# Minibinder swaps against biphenyl dioxygenase subunit beta

The target is the beta subunit of bacterial biphenyl dioxygenase.

Target sequence: MSTVLQQDAEAQLAALLLLKSVEQFYYQQSDMLDARDYEGWLATLDERIRYWMPLARNVQSRSLAEEYTRPQQDAAWFDEGMETLRLRVEQFRTGMHWAEEPVSRVSHLVTNVRIVETREDGEGRRRVQARSRFLVYQNRLETETALFVGKRDDTLIETAGGWKVRQRSIFLDQSVLLGKALTVFF

Starting binder: SRRAHYRRLLRQALREQRRYYRFNARAYERIIRDGDGSAEVRRMLRVFRGLARYLDRQIAKELRAAA

Every structure here, and every gain, loss or tie, is computed rather than measured.

## Leu10 to Phe, Val47 to Leu

When Leu10 to Phe and Val47 to Leu enter the parent (the best design so far, initially the starting binder), predicted binding weakens. Leu10, in the binder's first helix, rests on target Leu55, Ala75 and Trp77. Val47, in the second, meets target Leu87, Glu90 and Gln91. The mutant has no reliable pose. Either larger side chain may crowd its site.

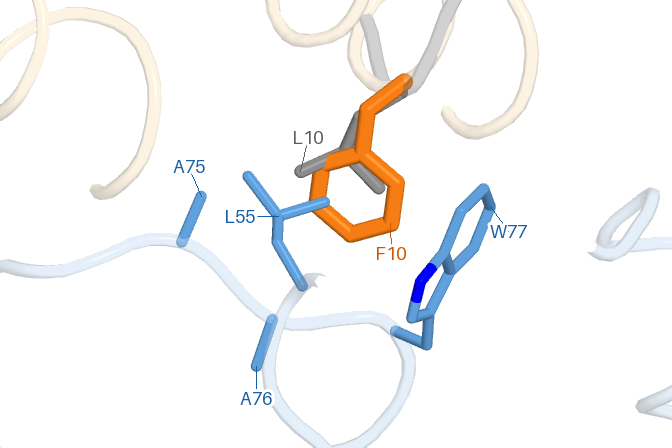
Leu10 to Phe on the parent's pose near Leu55, Ala75 and Trp77, with the old side chain gray, the new one orange and target residues blue. Each close-up shows one of several predicted models, with close polar atoms joined by dashes; the discussion ignores those that don't recur across predictions.

## Gln17 to Ala

Gln17 to Ala is expected to leave the complex about as stable as before. The first-helix glutamine packs against target Leu182, which alanine only grazes, so that packing seems to contribute little. The parent keeps Gln17.

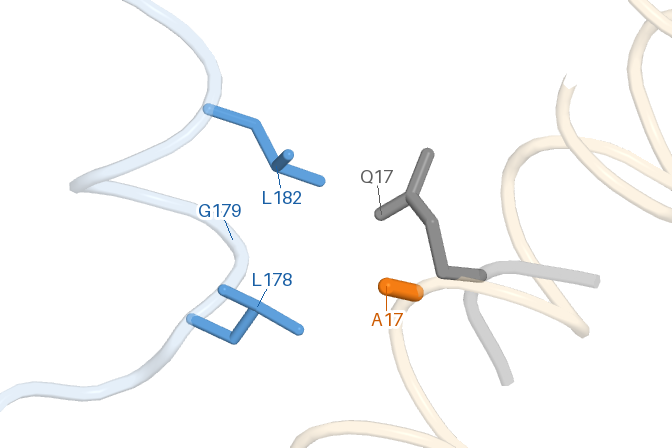
Gln17 to Ala beside target Leu178, Gly179 and Leu182.

## Val47 to Thr, Gln58 to Asn

With Val47 to Thr and Gln58 to Asn, modelled binding drops, and no dependable pose emerges. Threonine puts a hydroxyl where valine offers a methyl near target Leu87. Asparagine shortens a second-helix residue that already only brushes target Ala76 and Asp79. Either could be responsible.

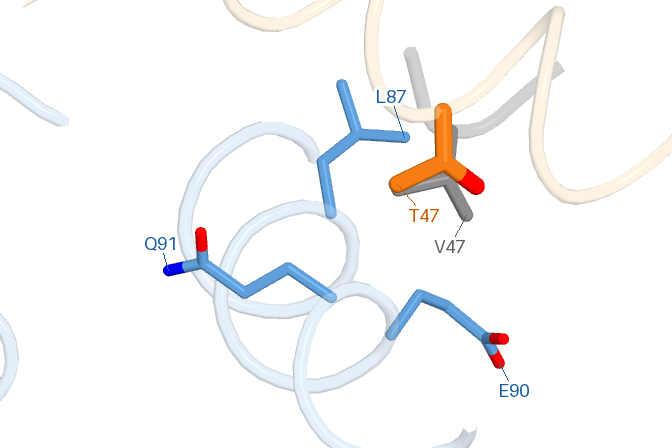
Val47 to Thr beside target Leu87, Glu90 and Gln91.

## Gln17 to Met, Lys61 to Trp

If the parent takes Gln17 to Met and Lys61 to Trp, it is predicted to bind less strongly. Lys61, late in the second helix, packs on target Gln73 and forms a salt bridge with Asp79. Tryptophan cannot make that bridge, a plausible cost, though the mutant's pose is uncertain and Met17 may contribute.

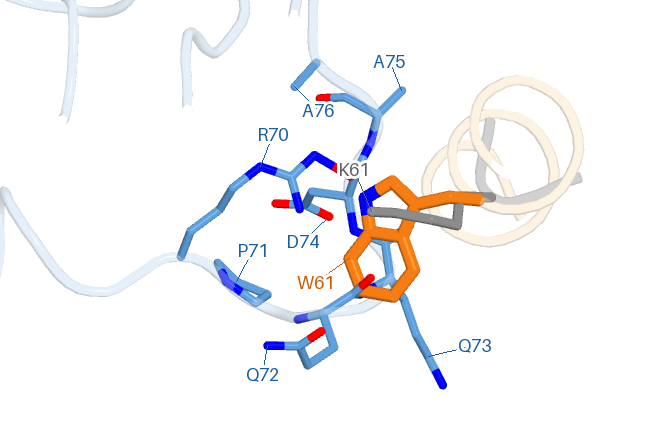
Lys61 to Trp on the parent's pose, near target Gln73, Asp74 and Ala75.

## Gln17 to His, Val47 to Glu

For Gln17 to His with Val47 to Glu, the computed verdict is a loss. The mutant cannot be placed with confidence. Glutamate would bring a negative charge against target Leu87 and close to Glu90, a likely mismatch, but its effect is inseparable from that of histidine near target Leu182.

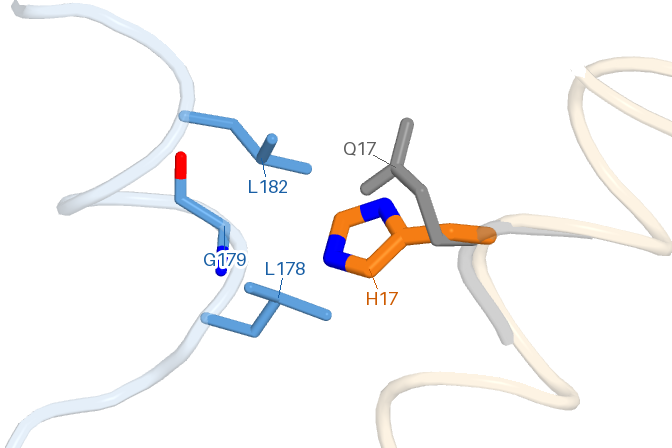
Gln17 to His on the parent's pose, near target Leu178, Gly179 and Leu182.

## Gln17 to Arg, Leu51 to Gly

Introducing Gln17 to Arg and Leu51 to Gly weakens predicted binding and leaves the pose unresolved. Leu51, midway along the second helix, lies against target Leu87, Arg88 and Gln91. Glycine removes that side chain and tends to destabilize helices, making it the likelier cause, although Arg17 is not tested alone.

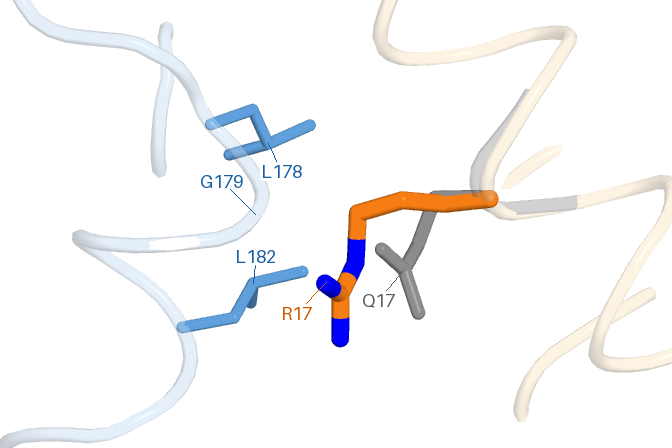
Gln17 to Arg on the parent's pose, near target Leu178, Gly179 and Leu182.

## Gln58 to Tyr

Gln58 to Tyr is expected to weaken the complex. The glutamine's light touch on target Ala76 and Asp79 gives way to no trustworthy pose at all. A broad, rigid ring may fit this spot poorly.

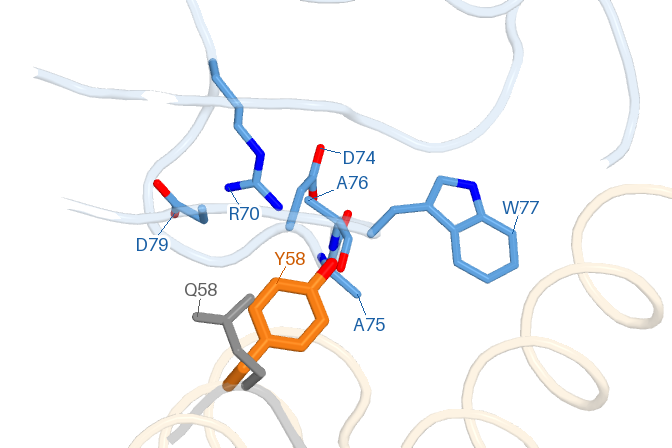
Gln58 to Tyr on the parent's pose, near target Ala76, Trp77 and Asp79.

## Tyr21 to Thr

With Tyr21 to Thr, binding falls in the model, and the binder's placement becomes uncertain. This first-helix tyrosine only skims target Gln91 and Leu182, so contacts hardly explain the loss. Threonine, smaller and branched near the backbone, may support the helix less well.

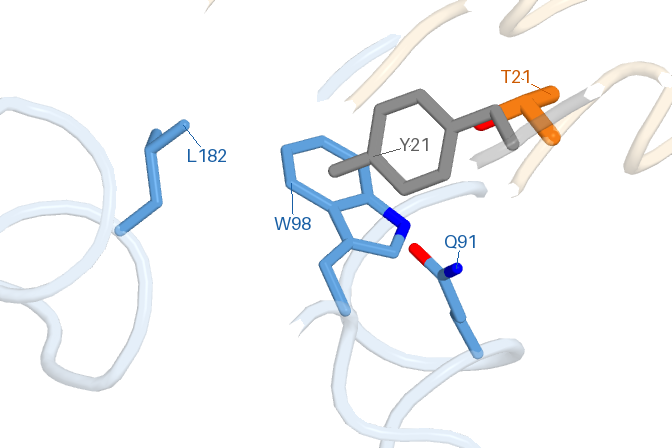
Tyr21 to Thr near target Gln91, Trp98 and Leu182.

## Leu51 to Gln, Glu62 to His

If edited by Leu51 to Gln and Glu62 to His, the parent is predicted to bind more weakly. No credible pose results. Glutamine puts a polar amide where leucine covers target Leu87, which may be unfavorable. Histidine also replaces a second-helix residue that packs on target Ala75, so the cause stays open.

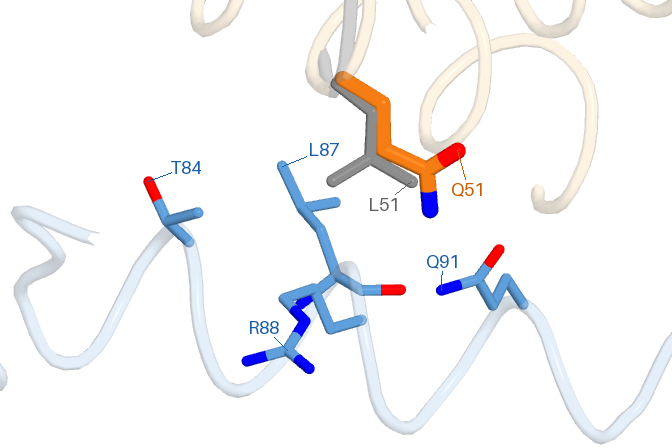
Leu51 to Gln on the parent's pose, near target Leu87, Arg88 and Gln91.

## Arg3 to Glu

For Arg3 to Glu, the computed verdict is a large gain. Arg3, at the start of the first helix, has no steady target contact, and glutamate just reaches target Gln73, too little to explain the effect. A negative charge suits a helix's N-terminal end, and it may also ease repulsion between this arginine-rich binder and nearby target Arg57. This mutant becomes the parent.

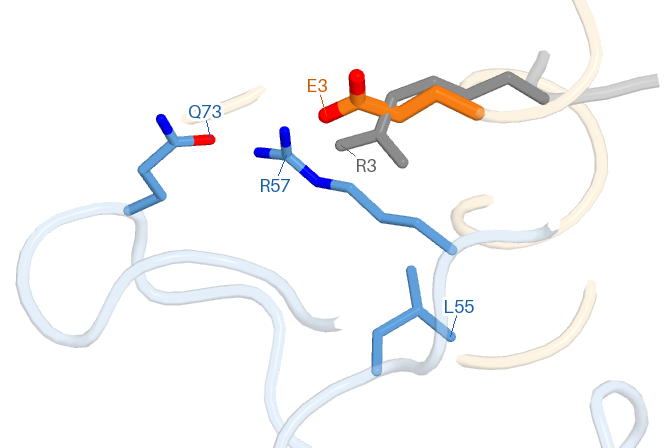
Arg3 to Glu near target Leu55, Arg57 and Gln73.

## Leu9 to Lys, Ala65 to Val

When Leu9 to Lys and Ala65 to Val are introduced, predicted binding weakens. In the parent, first-helix Leu9 packs on target Val176, whereas lysine finds no steady partner. Near the binder's C-terminus, Val65 packs on target Asp74, which alanine only grazes. Binder Ala27 also gains packing on target Trp98, and binder Tyr54 a hydrogen bond to target Glu80. The lost hydrophobic contact may outweigh these additions, or valine may suit the helix poorly. Neither swap is kept.

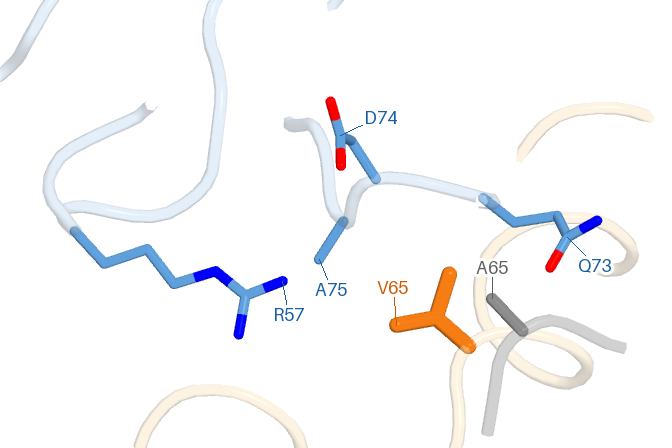
Ala65 to Val near target Gln73, Asp74 and Ala75.

## Ile31 to Val, Gln58 to Met

Ile31 to Val with Gln58 to Met is expected to strengthen the complex. First-helix position 31 makes no steady target contact either way. Gln58 only brushes target Asp79, while Met58 packs on Ala76, Phe78 and Asp79, although binder Leu51 loses its packing on target Arg88. A flexible, nonpolar chain may settle where tyrosine's ring does not, but methionine's share is not isolated. Both swaps carry forward.

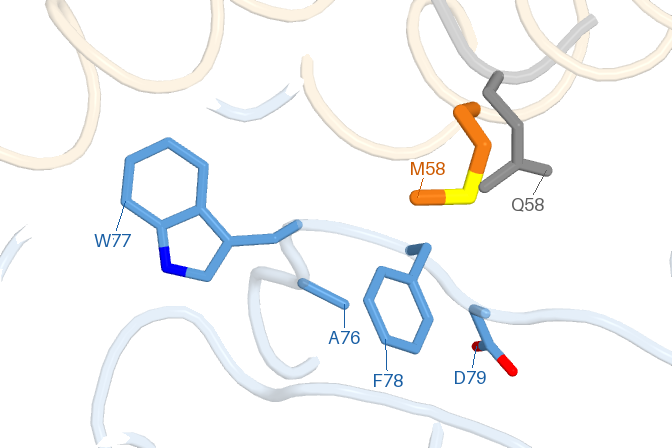
Gln58 to Met beside target Ala76, Phe78 and Asp79.

## Phe23 to Glu, Phe48 to Tyr

With Phe23 to Glu and Phe48 to Tyr, modelled binding rises. Position 23, in the first helix, has no steady target contact before or after, and second-helix position 48 packs on target Gln91 with either ring. The contacts thus leave the gain unexplained. Glutamate may help by offsetting the binder's positive charge, or tyrosine's hydroxyl may suit polar surroundings. Both join the parent.

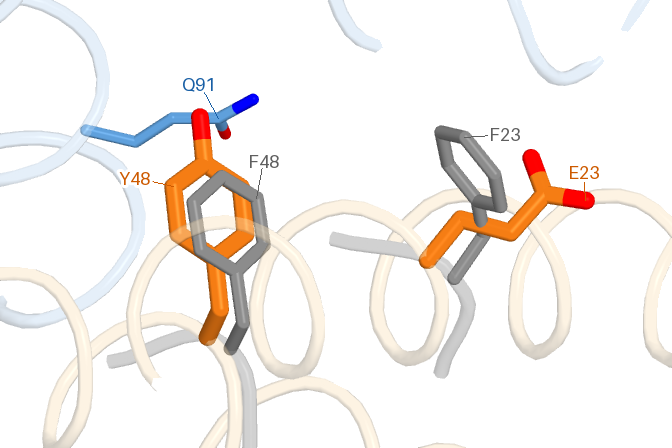
Phe48 to Tyr and Phe23 to Glu, shown with target Gln91.

## Leu51 to Arg

If the parent takes Leu51 to Arg, it is predicted to bind far less strongly. Leucine packs on target Leu87 and Gln91, while the mutant has no reliable pose. Arginine would force a long, charged chain into that site, near target Arg88. Together with the glycine and glutamine mutants, this suggests a need for nonpolar packing here.

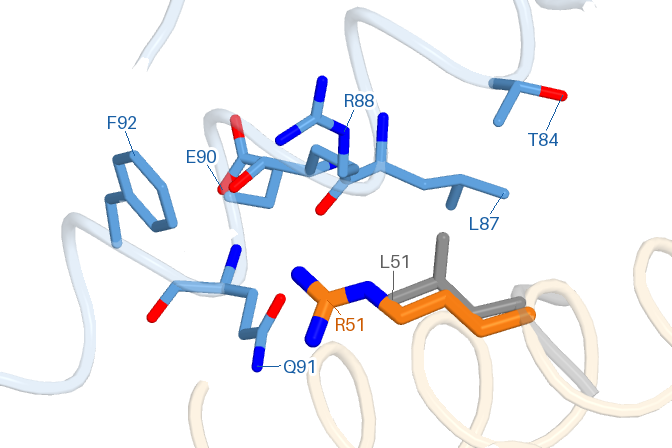
Leu51 to Arg on the parent's pose, near target Leu87, Arg88 and Gln91.

## Gln17 to Lys, Lys61 to Asp

For Gln17 to Lys with Lys61 to Asp, the computed verdict is a large loss. Lys17 still packs on target Leu182. Lys61 bridges to target Asp79, despite lying near the like-charged Arg50, whereas Asp61 holds no steady contact. Losing the bridge and putting an acid near Asp79 is the likelier explanation, though Lys17 may share the cost.

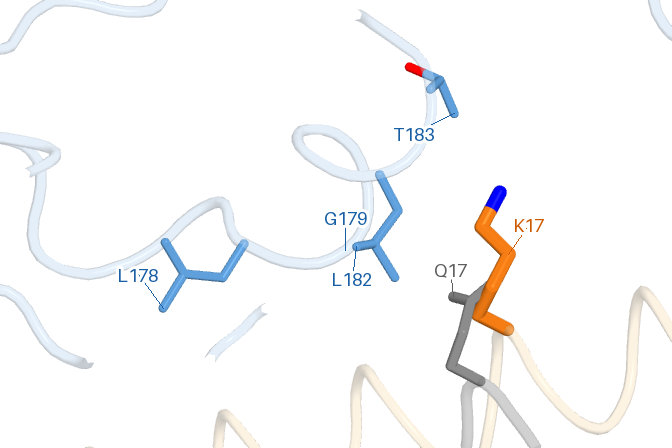
Gln17 to Lys near target Leu178, Leu182 and Thr183.

## The resulting design

The best design carries Arg3 to Glu, Phe23 to Glu, Ile31 to Val, Phe48 to Tyr and Gln58 to Met. It is predicted to bind far better than the starting binder, with a confidently modelled interface.

Final binder: SREAHYRRLLRQALREQRRYYRENARAYERVIRDGDGSAEVRRMLRVYRGLARYLDRMIAKELRAAA

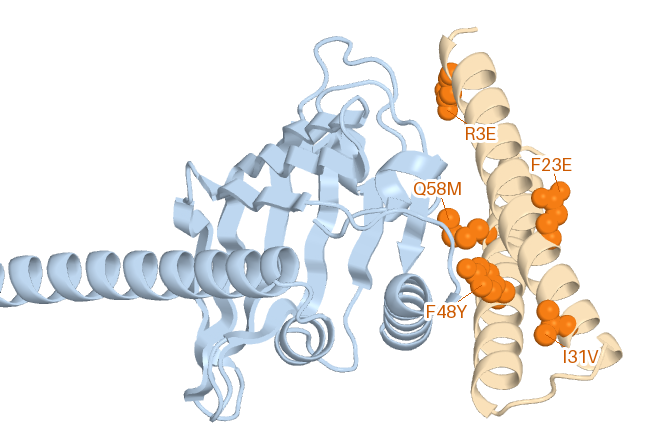
The whole final complex, with the target pale blue, the binder pale orange and the changed side chains as orange spheres.

## What the predictions favor

Against the target helix bearing Leu87, Glu90 and Gln91, the predictions favor modest nonpolar side chains, Val47 and Leu51, beside an aromatic ring at binder position 48. Binder Met44 packs on target Thr94 and binder Arg43 bridges to target Glu90, though neither is varied.

Around target Asp79, they favor a flexible nonpolar residue at binder position 58 and a positive charge at 61. Binder Tyr54, also unvaried, hydrogen-bonds to the Asp79 backbone and packs on target Glu80 and Thr84.

On the first helix, Tyr6, Leu10 and Ala13 cover target Leu55, Ala76, Trp77 and Leu178. Position 17 tolerates alanine, while its other replacements appear only in losing pairs. Glutamate is favored at position 3, and perhaps 23, despite little or no target contact.

The clearest swaps to avoid are arginine at 51, tyrosine at 58 and threonine at 21. Paired swaps also caution against polar or larger residues at 47, phenylalanine at 10, lysine at 9 and giving up Lys61.